Mutational analysis of a nanobody designed against a DUF1801 domain-containing protein

The target was a DUF1801 domain-containing protein from Spirochaetia.

Target sequence: MKSLKSEIPDTTKKSIQEASAGIQKNLHKLRELVLEVASDPDIGGVEETLKWNAPSFIARSGKGTTLRLEHKESSFFLRVHCQSRVVDRFRTAGHPDFEFDGTRGLQFSATETLKGKDRIQGIKDFIRLALTYHSWK

Starting nanobody, numbered sequentially along the chain: EVQLVESGGGLVQPGGSLRLSCAASGRTFRVSEYGWFRQAPGQEREFVALIAVRTGLTDYSDSAKGRFTISRDNAKNTVYLQMNSLKPEDTGVYFCAAQAADEPAVIYWGQGTQVTVSS

Here is the predicted structure of the unmutated complex.
Amino acid sequence: MKSLKSEIPDTTKKSIQEASAGIQKNLHKLRELVLEVASDPDIGGVEETLKWNAPSFIARSGKGTTLRLEHKESSFFLRVHCQSRVVDRFRTAGHPDFEFDGTRGLQFSATETLKGKDRIQGIKDFIRLALTYHSWK
Amino acid sequence: EVQLVESGGGLVQPGGSLRLSCAASGRTFRVSEYGWFRQAPGQEREFVALIAVRTGLTDYSDSAKGRFTISRDNAKNTVYLQMNSLKPEDTGVYFCAAQAADEPAVIYWGQGTQVTVSS
Repeated sequence: MKSLKSEIPDTTKKSIQEASAGIQKNLHKLRELVLEVASDPDIGGVEETLKWNAPSFIARSGKGTTLRLEHKESSFFLRVHCQSRVVDRFRTAGHPDFEFDGTRGLQFSATETLKGKDRIQGIKDFIRLALTYHSWK
Repeated sequence: EVQLVESGGGLVQPGGSLRLSCAASGRTFRVSEYGWFRQAPGQEREFVALIAVRTGLTDYSDSAKGRFTISRDNAKNTVYLQMNSLKPEDTGVYFCAAQAADEPAVIYWGQGTQVTVSS
């Protein structure tokens, strides 16, 4: 049986550990969703690293833009470069229950539990836009 | 190791402009991105702008977008932040920073330069 998920890098694990316990669980869930979307053969997996102390992902295909997991005291984020237009593209797809950090990504309350079919699919759709950026930009 | 030295800070009236410079020296070939961050008294250091060394792609905070421009002179190993339409809330110490490519947990920081926007 082959693994569909890569082992979490030590540096990523340590970065997530700097968040509060509830946010840590949510950041791990977001990471799992990134890996799940990236397992699509069209994307071919992600390279995981840190950018400015935030867990960072870019598609191994070379067709994506950088995706980051960030947090503050009361919020956590799935972020992209503001010039990428990923947020604008995501908004046109009709995802009414998401909050945004301007054009820099999705914003979530620290107390949210990431659940529900539509919620999870919306997050995956955002991730897919980032990881396939050069296919639609 | 990489050394970063900022300059160009000062006192300016609202609506004015400043250009900050960051001279980089040492093992600069290992830097993947440069950035500007700022810190007001009693606040955490906050992101302002980034520039990727290889691609030249830039990123800005919402407060900087449209007013500030990050740029880089590769020959001089110098990063700039052009700040226009300055506001009192832009007041703070501005730090140049460099993200190491081969050690992703390593960030090099400059000493900071003070920017004060006051009438």

All structures and effects on binding were computed rather than measured.

Following Q99W and A105L in CDR3, predicted binding was greatly reduced. Binder Gln99 had lain against target Trp52 and hydrogen-bonded to its backbone, while binder Ala105 grazed target Leu50 and Asn53. The mutant could not be placed reliably; the larger side chains may have crowded this stretch of the target.

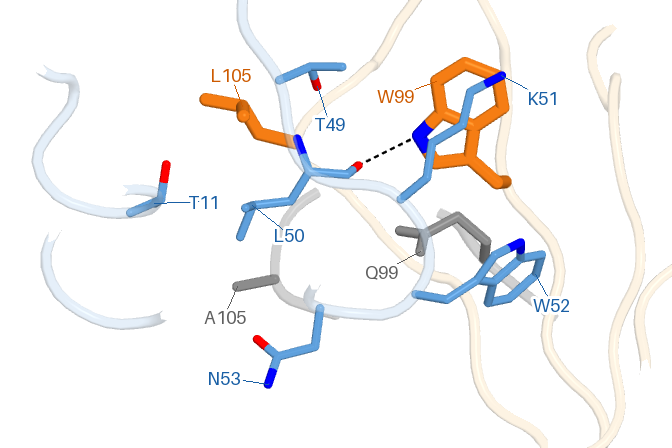
Q99W and A105L (old side chains gray, new orange) with target Thr11 and Thr49 to Asn53 (blue). These views use one predicted model apiece and draw its polar contacts as dashes; the text counts only contacts that most of the models share.

When E33M and A105D were tried on the starting design, modelled binding dropped sharply, and no dependable complex emerged. Binder Glu33 had both touched and hydrogen-bonded to target Trp52. Methionine would be a poor substitute in that bond, although the new charge at binder position 105 could also have been responsible.

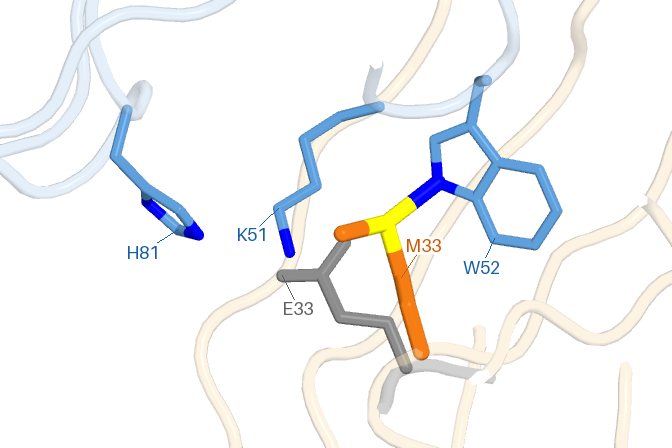
E33M with target Lys51, Trp52 and His81.

The D59G/A97L mutant was predicted to bind far worse than the starting design, and its placement was uncertain. Binder Asp59 had formed a salt bridge with target Arg68 and hydrogen bonds with target His81 and the Cys82 backbone. Glycine removed that carboxylate, while leucine may have been too large where binder Ala97 met target Trp52.

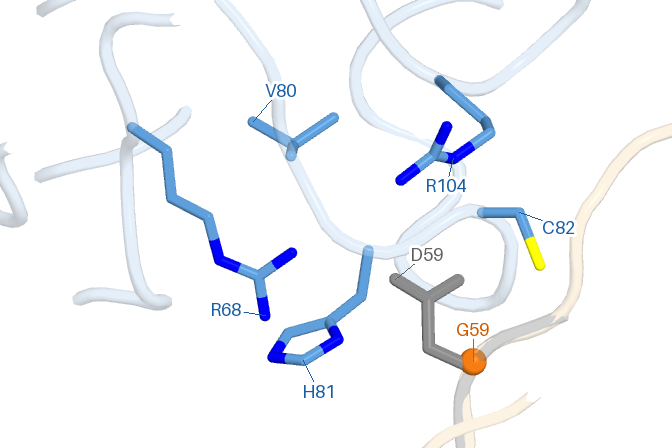
D59G, superimposed on the earlier pose, with target Arg68, Val80, His81, Cys82 and Arg104.

Computed binding, given S32N and Y34Q in CDR1, dropped. Binder Ser32 and Tyr34 had only brushed target Lys51 and Trp52, respectively, and the mutant had no reliable orientation. The contacts did not explain the loss, and the starting design remained the current lead.

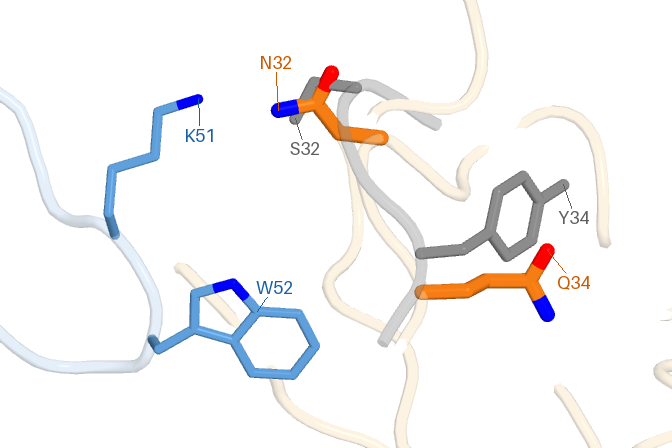
S32N and Y34Q with target Lys51 and Trp52.

Following Q99N and A105G, predicted binding was enhanced. Binder Asn99 kept the hydrogen bond to the target Trp52 backbone and rested against both Lys51 and Trp52, while binder Gly105 stayed peripheral. Binder Glu33 gained contact with target Lys51 and a hydrogen bond to target His81, which binder Leu57 now also touched. The smaller residues may have allowed closer seating, and both were carried forward.

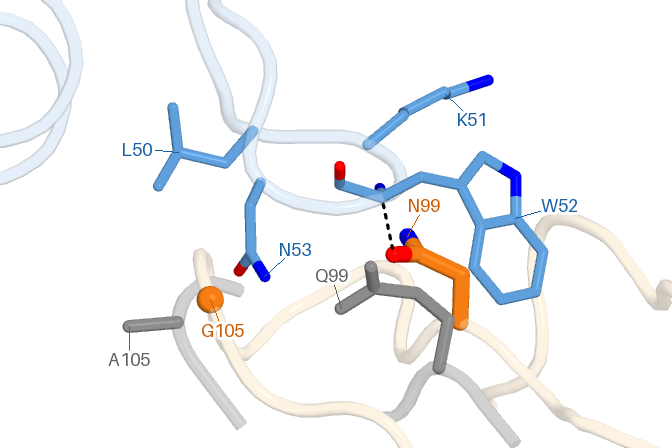
Q99N and A105G with target Leu50, Lys51, Trp52 and Asn53.

When L57N and G105L were tried on this new lead, modelled binding dropped. Binder Leu57 had nestled against target His81, Gln83, Ser84 and Tyr133, whereas the polar asparagine made no lasting contact. Binder Leu105 reached target Lys14 and Leu50, but binder Glu33 lost its recent gains, and binder Thr58 lost its backbone pairing with target Gln83.

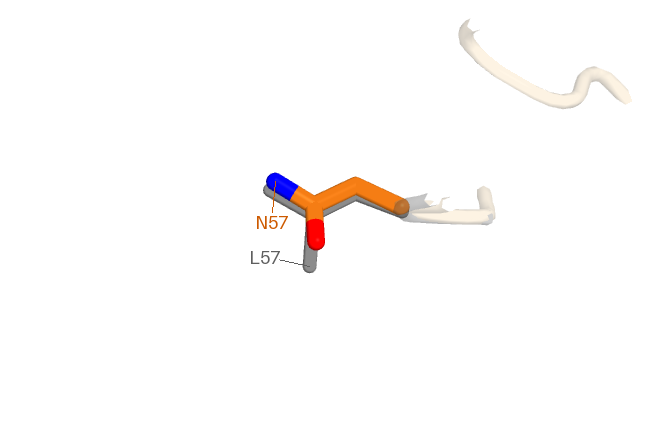
L57N, with the earlier binder superimposed on the new pose and no target residue near enough to show.

The L57M/A97H mutant was predicted to bind far worse than the current lead and gave no trustworthy complex. Histidine, like leucine earlier, may have overfilled the space between binder position 97 and target Trp52. Flexible methionine may also have fitted less well than binder Leu57.

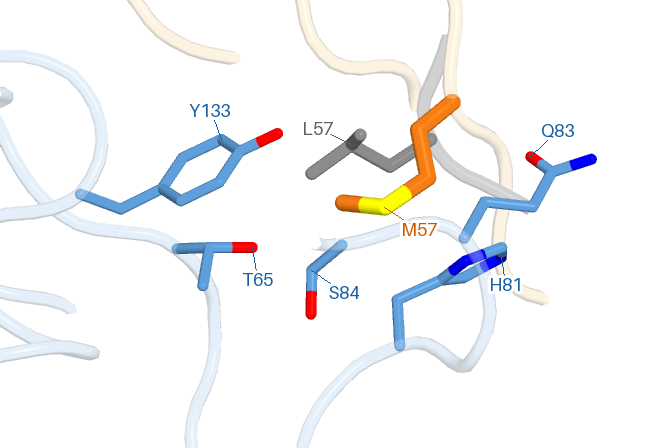
L57M with target Thr65, His81, Gln83, Ser84 and Tyr133.

Computed binding, given G35S and G105A, fell steeply, leaving the binding mode unresolved. Binder Gly35 had lain just within reach of target Trp52, and binder Gly105 near target Leu50 and Asn53. Because the starting design had accommodated Ala105, crowding by the serine was plausible, though not tested alone.

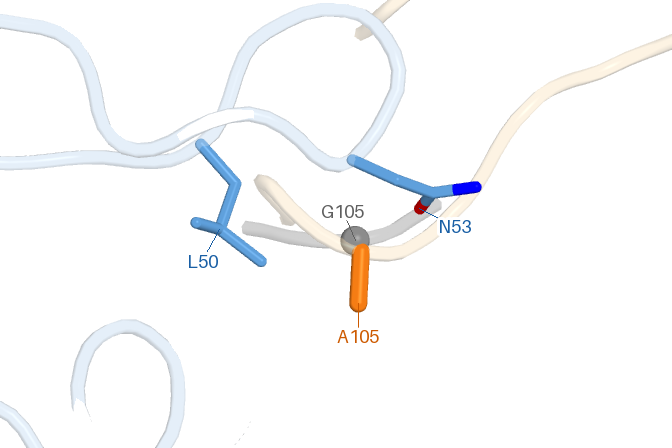
G105A, superimposed on the earlier pose, with target Leu50 and Asn53.

Following L50F and L57W in CDR2, predicted binding was reduced. Both aromatics extended their contacts, binder Phe50 from target Trp52 to Arg68 and His81, and binder Trp57 to target Thr65. However, binder Phe47 left target Arg104, binder Asp59 no longer lay against target His81, and the backbone pairing with target Gln83 was lost. The added bulk seemed to displace neighbouring interactions.

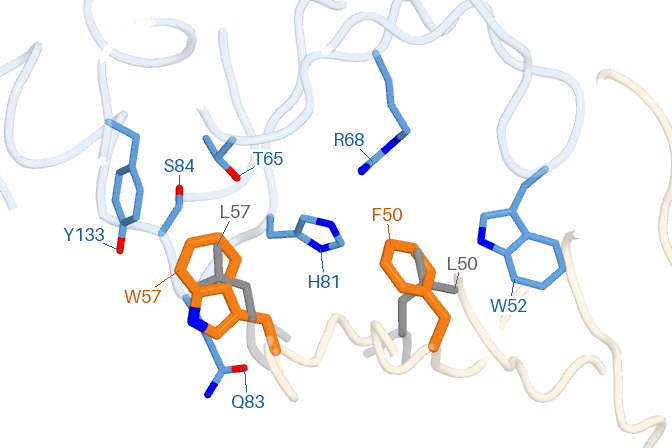
L50F and L57W with target Trp52, Thr65, Arg68, His81, Gln83, Ser84 and Tyr133.

When L50F was tried with I107L, modelled binding dropped sharply, and the nanobody could not be positioned with confidence. Binder Leu50 and Ile107 had both flanked target Trp52, so reshaping them together may have spoiled the fit around its ring.

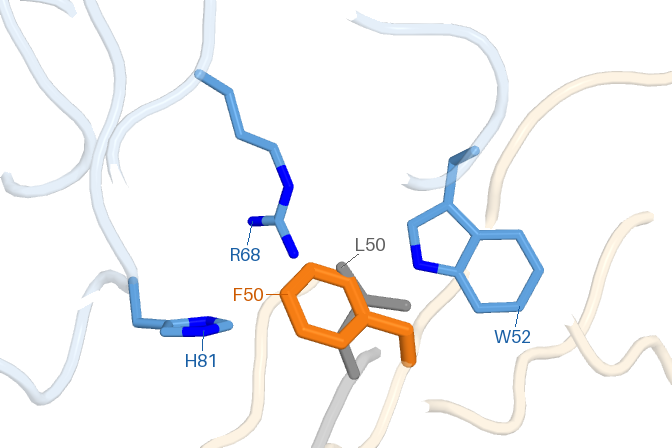
L50F with target Trp52, Arg68 and His81.

The E103P/P104D mutant was predicted to bind better and became the current lead. Binder Glu103 had made no stable contact, whereas proline lightly touched target Thr11, Thr49 and Leu50. Binder Asp104 kept its predecessor's contact with target Thr11 but not Leu50, and binder Glu33 lost a salt bridge to target Lys51. These contacts did not readily explain the gain; shifting the proline may have favoured a suitable CDR3 conformation.

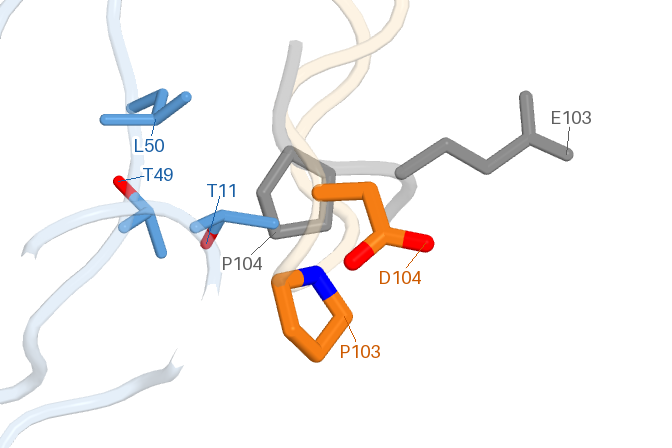
E103P and P104D with target Thr11, Thr49 and Leu50.

Computed binding, given L50K and L57I, fell far below that of the new lead, with no credible placement. Lysine put a charge where binder Leu50 had made nonpolar contact with target Trp52, and isoleucine altered the branching beside target Gln83 and Tyr133. Either could have been costly.

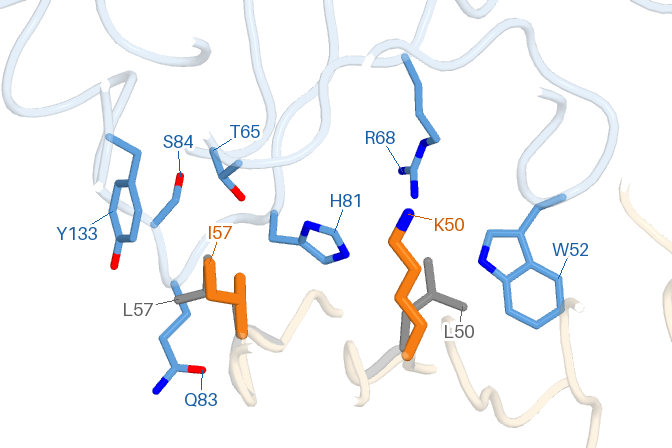
L50K and L57I, superimposed on the earlier pose, with target residues including Trp52, His81, Gln83 and Tyr133.

Following T58A and V106T, predicted binding was enhanced. Binder Ala58 gave up the threonine's side-chain hydrogen bond to target Gln83 but kept the backbone bonds and packed against that residue, suggesting that the hydroxyl was dispensable. Binder position 106 had no persistent contact before or after. Binder Arg54 gained contact with target Ile58, while binder Leu57 left target His81. Both mutations were carried forward, their separate effects unknown.

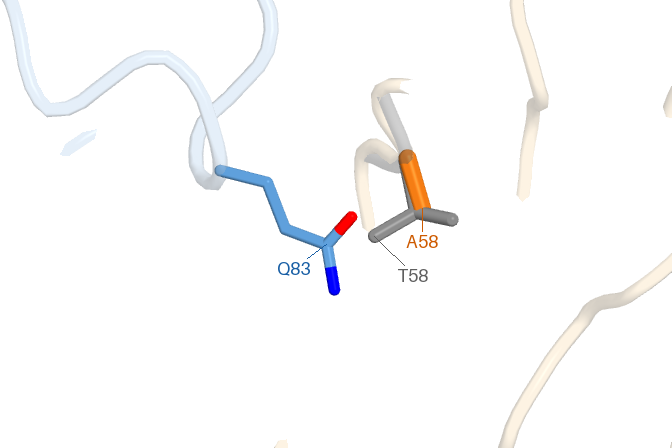
T58A with target Gln83.

When L57W and D59H were tried, modelled binding dropped far below the current lead's, and the complex was poorly defined. Binder Asp59 had by now formed salt bridges with target Arg68 and Arg104, which histidine could not replace. Tryptophan may also have crowded the site of binder Leu57.

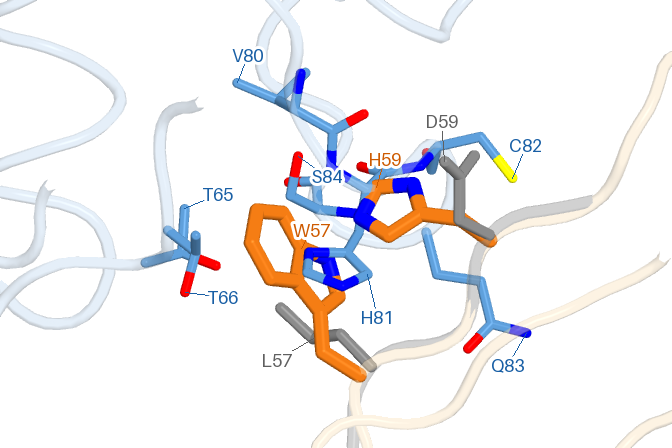
L57W and D59H, superimposed on the earlier pose, with target Thr65, Thr66 and Val80 to Ser84.

The R30G/N99Q mutant was predicted to bind worse. Binder Gln99 made the same contacts as asparagine, including hydrogen bonds to the target backbone at Leu50 and Trp52, and binder position 30 had no steady contact in either form. Binder Leu57 regained target His81, but binder Glu33 and Arg54 lost their packing against target Lys51 and Ile58, respectively, and binder Pro103 lost a backbone hydrogen bond with target Leu50. The longer amide or a more flexible CDR1 may have shifted the loops.

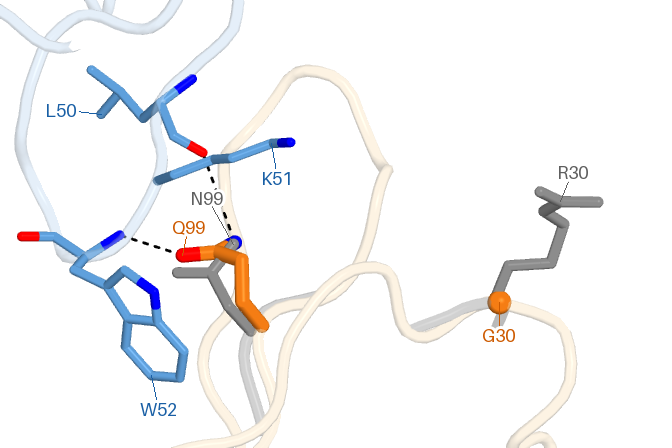
R30G and N99Q with target Leu50, Lys51 and Trp52.

The best design overall carried T58A, Q99N, E103P, P104D, A105G and V106T. It was predicted to bind far better than the starting nanobody, with a confidently modelled interface.

Final sequence: EVQLVESGGGLVQPGGSLRLSCAASGRTFRVSEYGWFRQAPGQEREFVALIAVRTGLADYSDSAKGRFTISRDNAKNTVYLQMNSLKPEDTGVYFCAANAADPDGTIYWGQGTQVTVSS

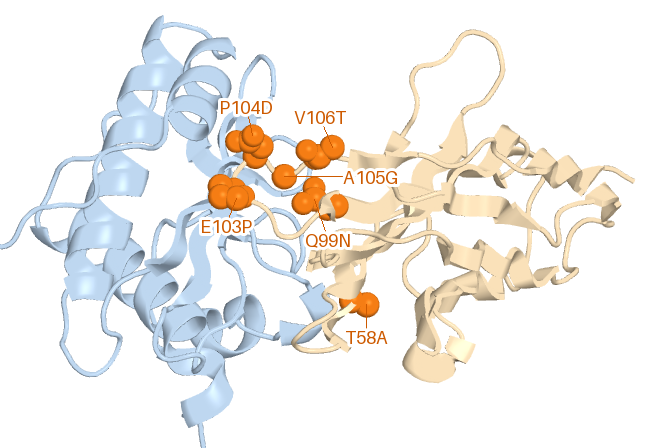
The final complex, with the target pale blue, the binder pale orange and the mutated side chains as orange spheres.

The predictions favoured a binder that enclosed target Trp52 with nonpolar Phe37, Leu50 and Ile107, small Gly35 and Ala97, and hydrogen-bonding Glu33 and Asn99. In CDR2 they favoured an acidic residue at 59 for target Arg68 and Arg104, leucine at 57 against target Gln83, Ser84 and Tyr133, and alanine at 58 with its backbone bonded to target Gln83. In CDR3, Pro103, Asp104 and Gly105 suited the surface near target Thr11 and Leu50. Since mutations came in pairs, these individual preferences remained inferences. On that basis, the changes to avoid were added bulk or a lysine around target Trp52, replacement of binder Leu57, and loss of the binder's carboxylates at 33 and 59.